Client: How does a nanobody grip a mostly helical surface where acidic side chains lie beside hydrophobic ones? My target is the co-chaperone DjlA N-terminal domain-containing protein from Xanthomonas.

Target sequence: MESLCRSLIAAFVFLELSGDDVVDPDSAISAAEGIAAELQGASLEERTAFVRVCEQEAATSRDQRFAHFVAGLPYSTGLIDDEAKQFIQADVAS

Starting nanobody: QVQLQESGGGLVQPGGSLRLSCSASGSGFKFVLMGWYRQALGKQRELVANILITGFTGYIDSVKGRFTISRDNAKNMVYLQMNSLKPEDTAVYFCNASQYGLFRGSGAYDYWGQGTQVTVSS

The two are predicted to dock like this:
Amino acid sequence: MESLCRSLIAAFVFLELSGDDVVDPDSAISAAEGIAAELQGASLEERTAFVRVCEQEAATSRDQRFAHFVAGLPYSTGLIDDEAKQFIQADVAS
Amino acid sequence: QVQLQESGGGLVQPGGSLRLSCSASGSGFKFVLMGWYRQALGKQRELVANILITGFTGYIDSVKGRFTISRDNAKNMVYLQMNSLKPEDTAVYFCNASQYGLFRGSGAYDYWGQGTQVTVSS
């Protein structure tokens, strides 16, 4: 399970963080969205593992671009609803 | 417009403690990752600790067991408790926060504070 999650992270990182001369941006978006669409079929166990591995990789990485992207990956893929925005907006109002 | 403001730096003796605080203002948006970086004179800025919105943390080896990162999501605050300080911990400490966004989009931003000086000296 963990190795498959790391492999998915590596694929997303390549698509997102490679230069435009390495990966065409429109092709990168299409591929990343296609992978994210397949992830919507993941079981609860699979989703939980992917989120946990993303957290581990992001929190311990010394590469800032990697850490920022991977920390957000569970939200960018749609595996986690963006409840964080809703909570922040409510907190600001108080 | 997001602004990060650090506080709590200062001069302390070896073995002492300091607590750094960082507040995020100007945003109704919570950050998926917040962290502390440091830059010693003549060196590159390096990660010290990260904390995710879920509470999951990471530390560099040199500070494990001595430093503790925490966050208050309701207040958009992140803290760094620094115990058993050593001269090699002397640096400017920067707060960092990031949002998630669309793939290859411009909606994902990272933000930095001005930095706060920590000096550990006899």
């Amino acid at each position: 399970m963990e190795s498959l999650c790391r492999s998915l992270i590596a694929a997303f990182v390549f698509l997102e963080l490679s230069g435009d001369d390495v990966v065409d941006p429109d092709s990168a978006i299409s591929a990343a969205e296609g992978i994210a669409a397949e992830l919507q079929g993941a079981s609860l166990e699979e989703r939980t593992a992917f989120v946990r591995v993303c957290e581990q990789e992001a929190a311990t990485s010394r590469d800032q671009r990697f850490a920022h992207f991977v920390a957000g990956l569970p939200y960018s893929t749609g595996l986690i609803d963006d409840e964080a925005k809703q909570f922040i907006q409510a907190d600001v109002a108080s | 417009q997001v602004q990060l403001q650090e506080s709590g730096g200062g001069l302390v003796q070896p073995g002492g403690s300091l607590r750094l605080s960082c507040s995020a203002s100007g945003s109704g948006f919570k950050f998926v990752l917040m962290g502390w970086y440091r830059q010693a004179l003549g060196k590159q800025r390096e990660l010290v600790a990260n904390i995710l919105i879920t509470g999951f943390t990471g530390y560099i080896d040199s500070v494990k067991g001595r430093f503790t990162i925490s966050r208050d999501n309701a207040k958009n605050m992140v803290y760094l408790q620094m115990n058993s300080l050593k001269p090699e911990d002397t640096a400017v400490y920067f707060c960092n926060a990031s949002q998630y966004g669309l793939f290859r989009g411009s909606g994902a931003y990272d933000y930095w504070g001005q930095g706060t000086q920590v000096t550990v000296s006899s």

Consultant: It has to cover the greasy patches while offering partners to the polar groups it buries. All structures and outcomes here are computed predictions, and real binding may differ.

Client: How does Phe56Tyr/Arg104Pro in the binder compare with the start?

Consultant: It probably underperforms by a wide margin, and no reliable pose emerges. In the start, CDR3 Arg104 forms a salt bridge with target Asp20 and hydrogen bonds to the backbone of Leu15, Glu16 and Ser18. Proline lacks that charge and those donors, a plausible cause, although the hydroxyl added at CDR2 position 56, beside target Gln56 and Ala59, may contribute.

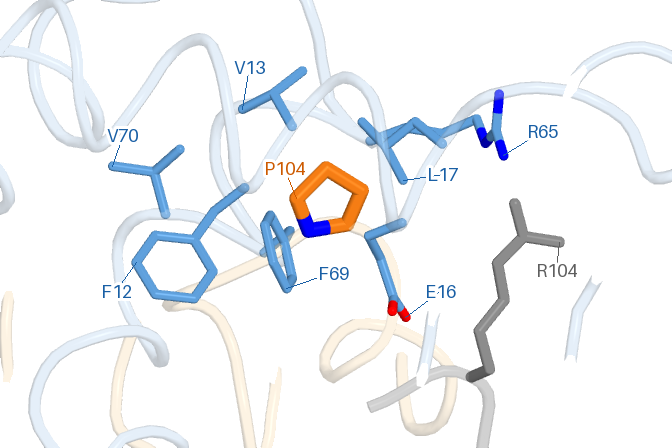
Arg104Pro laid onto the earlier pose, with the old side chain gray, the new one orange and target residues, including Glu16 and Phe69, blue. Only one of the repeated predictions is pictured each time, with dashes for its possible hydrogen bonds; the description keeps to bonds found in a majority of the models.

Client: Is Phe29Leu/Tyr100Trp worse at binding than the start?

Consultant: Yes, it is predicted to be worse. CDR1 Phe29 rests against target Ile88, whereas leucine finds no lasting partner. CDR3 Trp100 keeps tyrosine's contacts with target Gly72 and Tyr75 and adds Ser76 and Ile88, so a ring that touches more does not guarantee a better design.

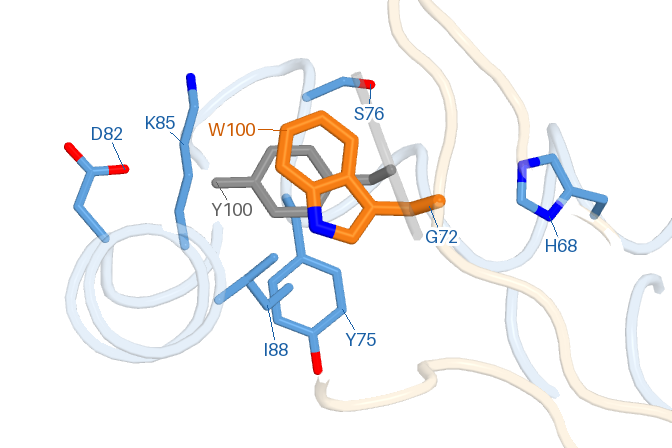
Tyr100Trp near target Gly72, Tyr75, Ser76 and Ile88.

Client: Suppose Asp110Ser is introduced. What happens to binding?

Consultant: It is expected to improve, making this the current lead. CDR3 Ser110 keeps aspartate's hydrogen bond to target Gln64 but gives up its packing against His68. A small neutral donor may make that bond at less cost in shedding water.

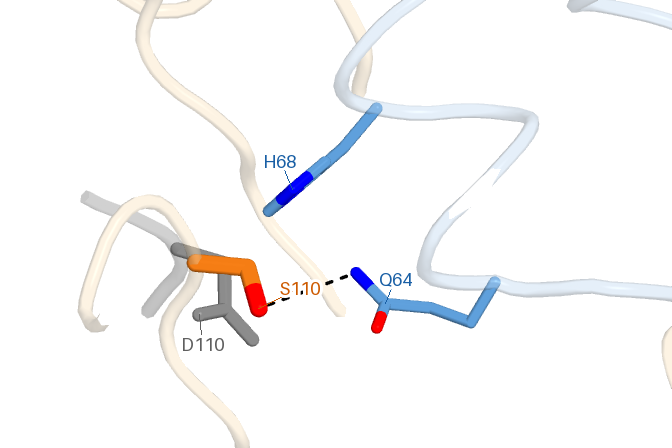
Asp110Ser beside target Gln64 and His68.

Client: How does Val32Ile compare with the current lead?

Consultant: It probably matches it, so valine stays. Either side chain at this CDR1 position lies against target Ala71 and Tyr75. Isoleucine also reaches target Phe87, as do binder Lys30, Ile53 and Tyr100, without evident benefit.

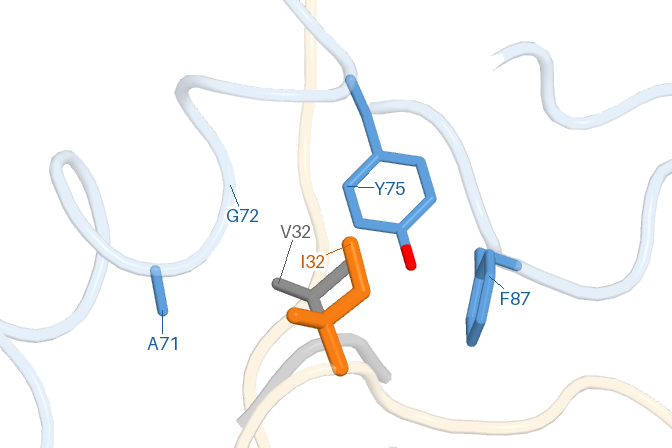
Val32Ile near target Ala71, Tyr75 and Phe87.

Client: Is Ser98Ala/Gly105Arg a worse binder?

Consultant: No, it is predicted to be better, and both CDR3 substitutions carry forward. Ala98 sits against target His68 as serine does, while Arg105 turns a glancing contact with target Glu16 into a hydrogen bond through its own backbone. Binder Leu33 and Asn96 regain contact with target His68, and binder Phe103 trades target Thr77 for Glu33. The loop may settle better, but neither substitution can be credited alone.

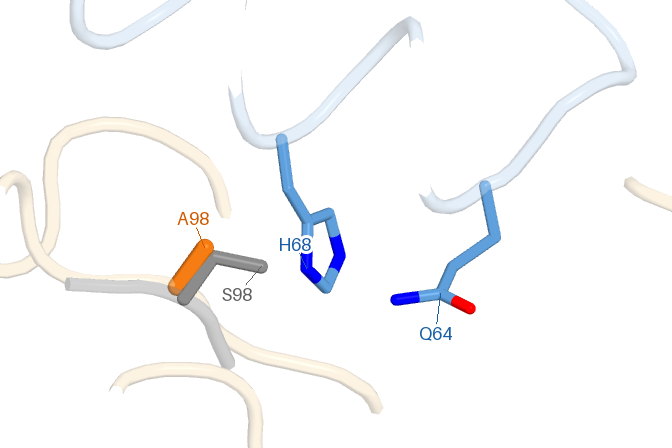
Ser98Ala beside target Gln64 and His68.

Client: What would Asn50Trp do?

Consultant: Predicted binding weakens sharply, with no dependable pose. CDR2 Asn50 sits against target Ala59, where there is probably too little room for an indole ring.

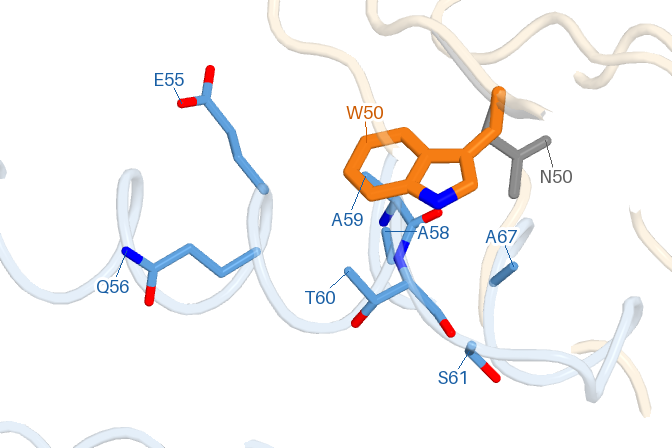
Asn50Trp laid onto the earlier pose, near target Ala58, Ala59 and Ser61.

Client: How does Tyr109Glu/Ser110Asp measure up?

Consultant: It probably underperforms the current lead. CDR3 Tyr109 only grazes target Gln89, and glutamate holds no stable contact. In the current lead, Ser110 hydrogen bonds to both target Gln64 and His68; aspartate keeps the first bond but merely leans on the histidine. Binder Arg105 and Ser106 also lose their backbone bonds to target Glu16, suggesting a disturbance along the loop.

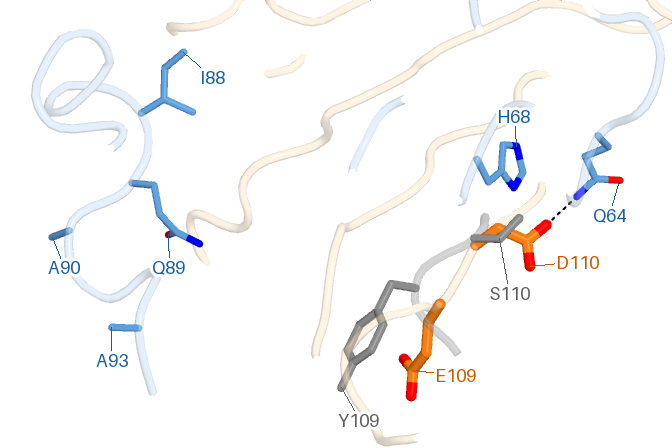
Tyr109Glu/Ser110Asp near target Gln64, His68 and Gln89.

Client: Does Asn50Gln bind worse?

Consultant: No, it is modelled as equivalent, and asparagine stays. Glutamine still touches target Ala59 and adds hydrogen bonds to the backbone of Ala58, Ala59 and Ser61. These may only repay the cost of displacing water and ordering a longer side chain.

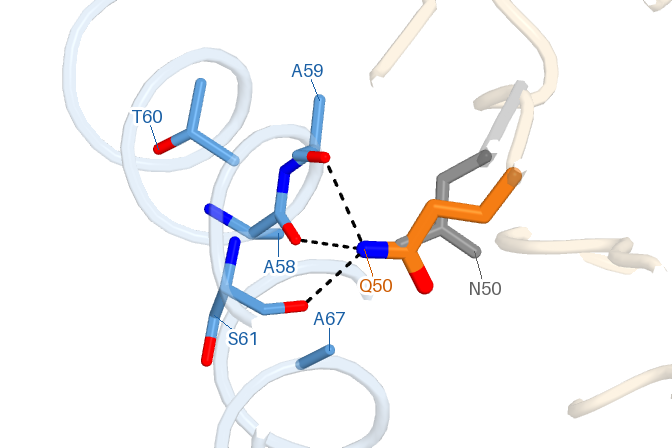
Asn50Gln beside target Ala58, Ala59 and Ser61.

Client: Suppose the binder carries Gly58Val/Phe103Val. What then?

Consultant: Binding is expected to weaken greatly, and the complex has no convincing arrangement. CDR3 Phe103 occupies a largely hydrophobic pocket formed by target Phe12, Ala32, Glu33, Phe69 and Ser76, which valine probably underfills. Replacing CDR2 Gly58, which brushes target Ala59, could also strain the binder.

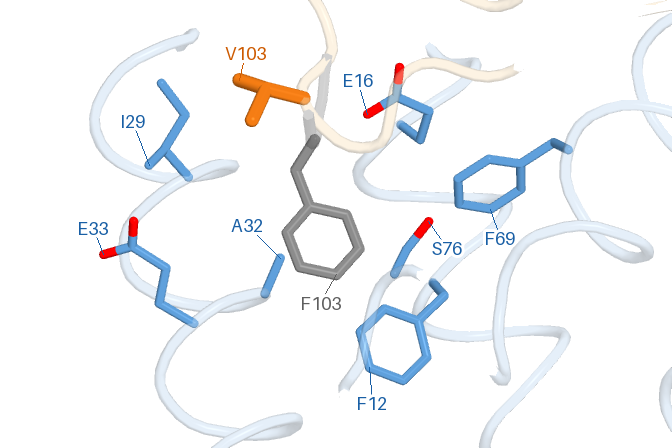
Phe103Val near target Phe12, Ala32 and Phe69.

Client: How does Phe29Ile/Thr54Val fare?

Consultant: It probably falls short of the current lead. Isoleucine, like leucine, loses Phe29's contact with target Ile88. In CDR2, valine mimics Thr54's shape but lacks the hydroxyl that bonds to target Glu55. Either loss could matter.

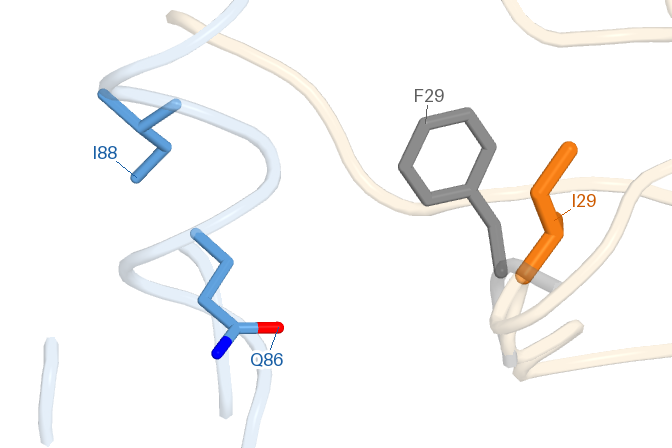
Phe29Ile near target Gln86 and Ile88.

Client: Is Phe56Arg/Ala98Gln worse than the current lead?

Consultant: Yes, it is predicted to be far worse, with no trustworthy pose. Binder Phe56 covers target Glu55, Gln56 and Ala59, and binder Ala98 abuts target His68. Arginine might seem suited to the nearby acid, but it may pack poorly, or glutamine may crowd the histidine.

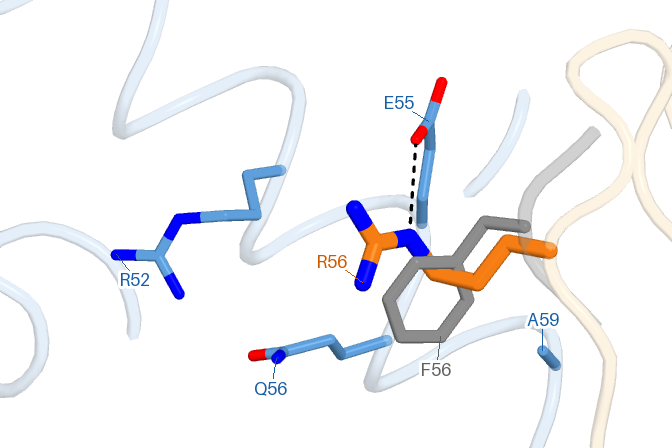
Phe56Arg near target Arg52, Glu55, Gln56 and Ala59.

Client: What would happen with Phe103Ile/Ser106Ala?

Consultant: Computed binding drops steeply. Of the target's pocket residues, Ile103 retains only Ala32 and Phe69. CDR3 Ser106 bonds to target Glu16 through both backbone and hydroxyl, whereas alanine hardly reaches it. Binder Gly101 also loses its bond to target Ser76, so the loop seems to loosen broadly.

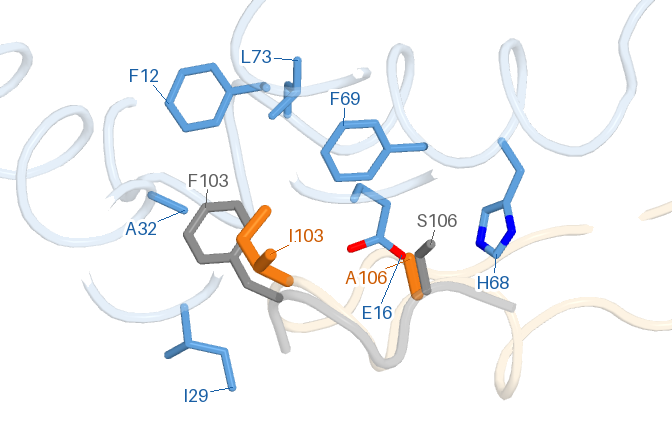
Phe103Ile/Ser106Ala near target Phe12, Glu16, Ala32 and Phe69.

Client: How do you rate Arg105Leu?

Consultant: It probably equals the current lead, which keeps arginine. Leucine makes the same backbone bond to target Glu16, suggesting that the positive charge is dispensable. New contacts from binder Lys30 and Ile53 to target Phe87 bring no clear gain.

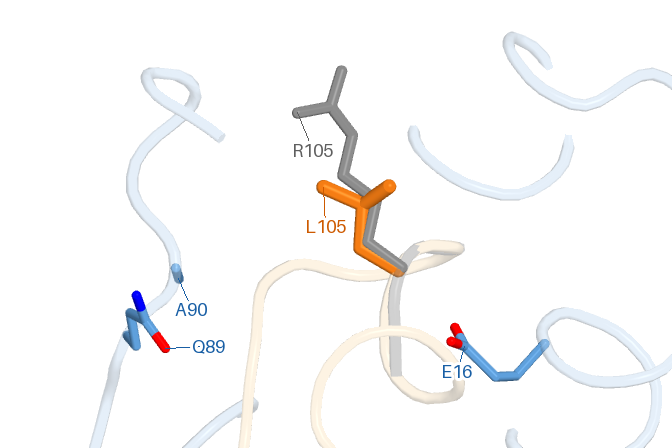
Arg105Leu near target Glu16, Gln89 and Ala90.

Client: Is the Phe103Leu/Arg105Tyr design a weaker binder?

Consultant: Yes, much weaker in the prediction. Leu103 keeps target Phe12, Phe69 and Ser76 and adds Thr77, but leaves Ala32 and Glu33. Tyr105 loses the bond to target Glu16, and binder Arg104, Ser106 and Ser110 lose bonds to target Ser18, Glu16 and His68, respectively. That frayed polar network may explain the drop.

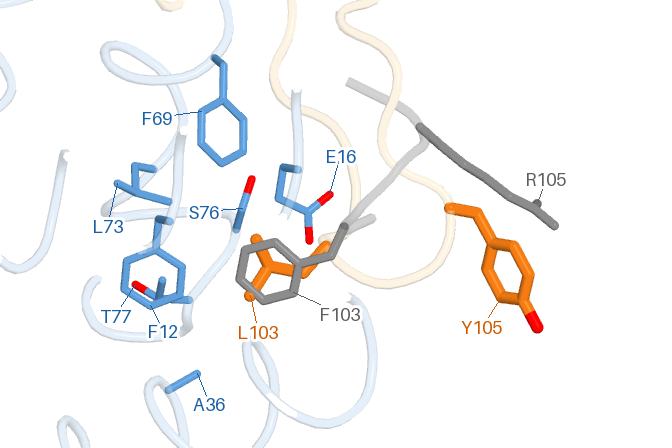
Phe103Leu/Arg105Tyr near target Phe12, Glu16 and Phe69.

Client: Suppose the pair is Phe56Ile/Phe103Leu instead?

Consultant: Little change in binding is expected, and the current lead stands. Ile56 keeps only target Glu55, while Leu103 this time retains target Ala32. Binder Arg104 loses bonds to target Leu15 and Glu16 but gains a salt bridge with Glu33. Leucine can evidently serve in the pocket, so either Tyr105 drives the previous drop or Ile56 compensates here.

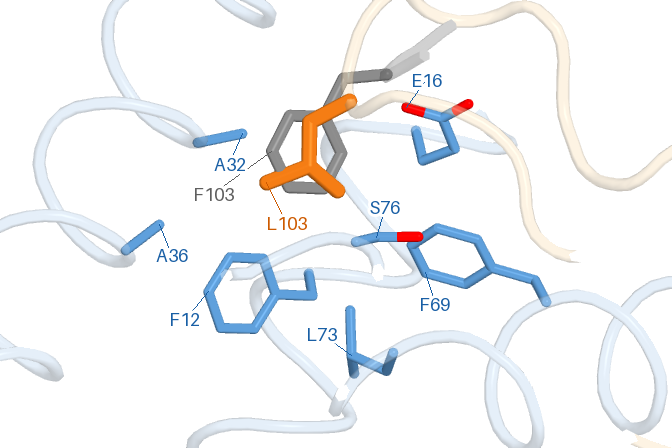
Phe103Leu near target Phe12, Ala32 and Phe69.

Client: How does Ser106Leu/Ser110Asp compare?

Consultant: It probably matches the current lead and is not carried forward. Leu106 exchanges serine's bonds to target Glu16 for packing against Arg65 and His68, while still touching Phe69. Asp110 again lacks the hydrogen bond to target His68. The added packing may offset the polar losses.

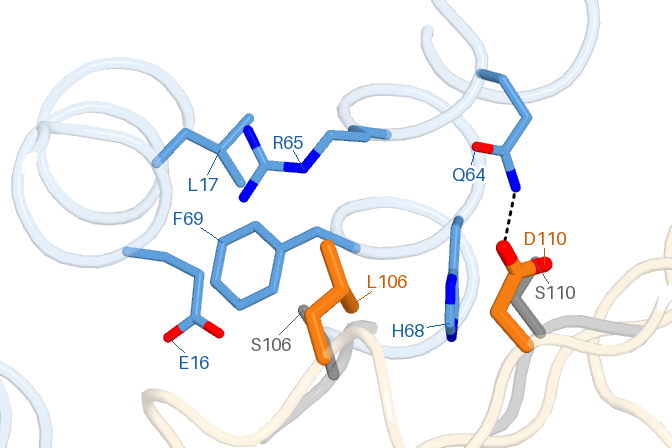
Ser106Leu/Ser110Asp near target Glu16, Arg65, His68 and Phe69.

Client: Does Leu52Ile/Phe56Val bind worse?

Consultant: No, it is predicted to bind better and becomes the current lead. In CDR2, Ile52 keeps target Glu55 and Ala59 but leaves Ala71, and Val56 keeps target Glu55 but leaves Gln56 and Ala59. These reduced contacts do not explain the gain. Beta-branched residues may suit the local backbone, though their separate effects are unknown.

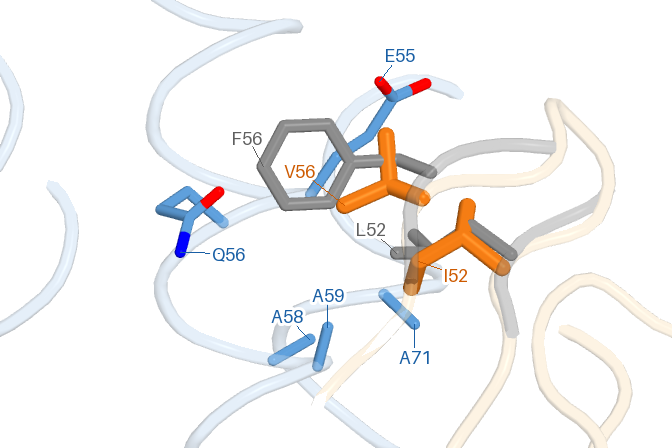
Leu52Ile/Phe56Val near target Glu55, Gln56, Ala59 and Ala71.

Client: Which design is best overall?

Consultant: The one carrying Leu52Ile/Phe56Val/Ser98Ala/Gly105Arg/Asp110Ser. It is predicted to bind far better than the start, with a confidently modelled interface.

Final sequence: QVQLQESGGGLVQPGGSLRLSCSASGSGFKFVLMGWYRQALGKQRELVANIIITGVTGYIDSVKGRFTISRDNAKNMVYLQMNSLKPEDTAVYFCNAAQYGLFRRSGAYSYWGQGTQVTVSS

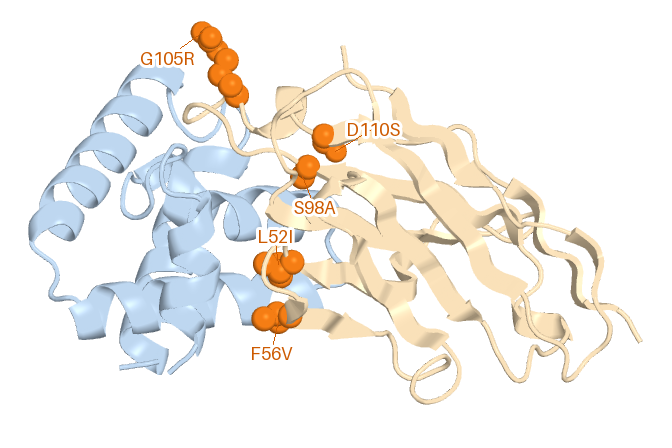
The final complex, with the target pale blue, the binder pale orange and side chains that differ from the start as orange spheres.

Client: So what does this target want from a binder?

Consultant: The predictions favor a CDR3 that combines hydrophobic and polar anchors. Binder Phe103 fills the pocket by target Phe12 and Phe69, while binder Arg104 pairs with target Asp20 and nearby backbone. Target Glu16 takes hydrogen bonds from binder Ser106 and from the backbone at 105, where arginine or leucine serves. Near target Gln64 and His68, small neutral residues are favored, as in binder Ala98 and Ser110.

In CDR2, they favor an amide at 50, compact branched side chains at 52 and 56, and Thr54's hydroxyl facing target Glu55. Binder Val32, Leu33 and Tyr100 cover the target helix around Ala71 and Tyr75.

The clearest thing to avoid is tryptophan at binder position 50. Proline at 104, valine or isoleucine at 103, tyrosine at 105, arginine at 56, glutamine at 98 and aliphatic replacements for Phe29 also look unfavorable, though each appears only alongside another substitution. Extra contacts alone are a poor guide to predicted binding.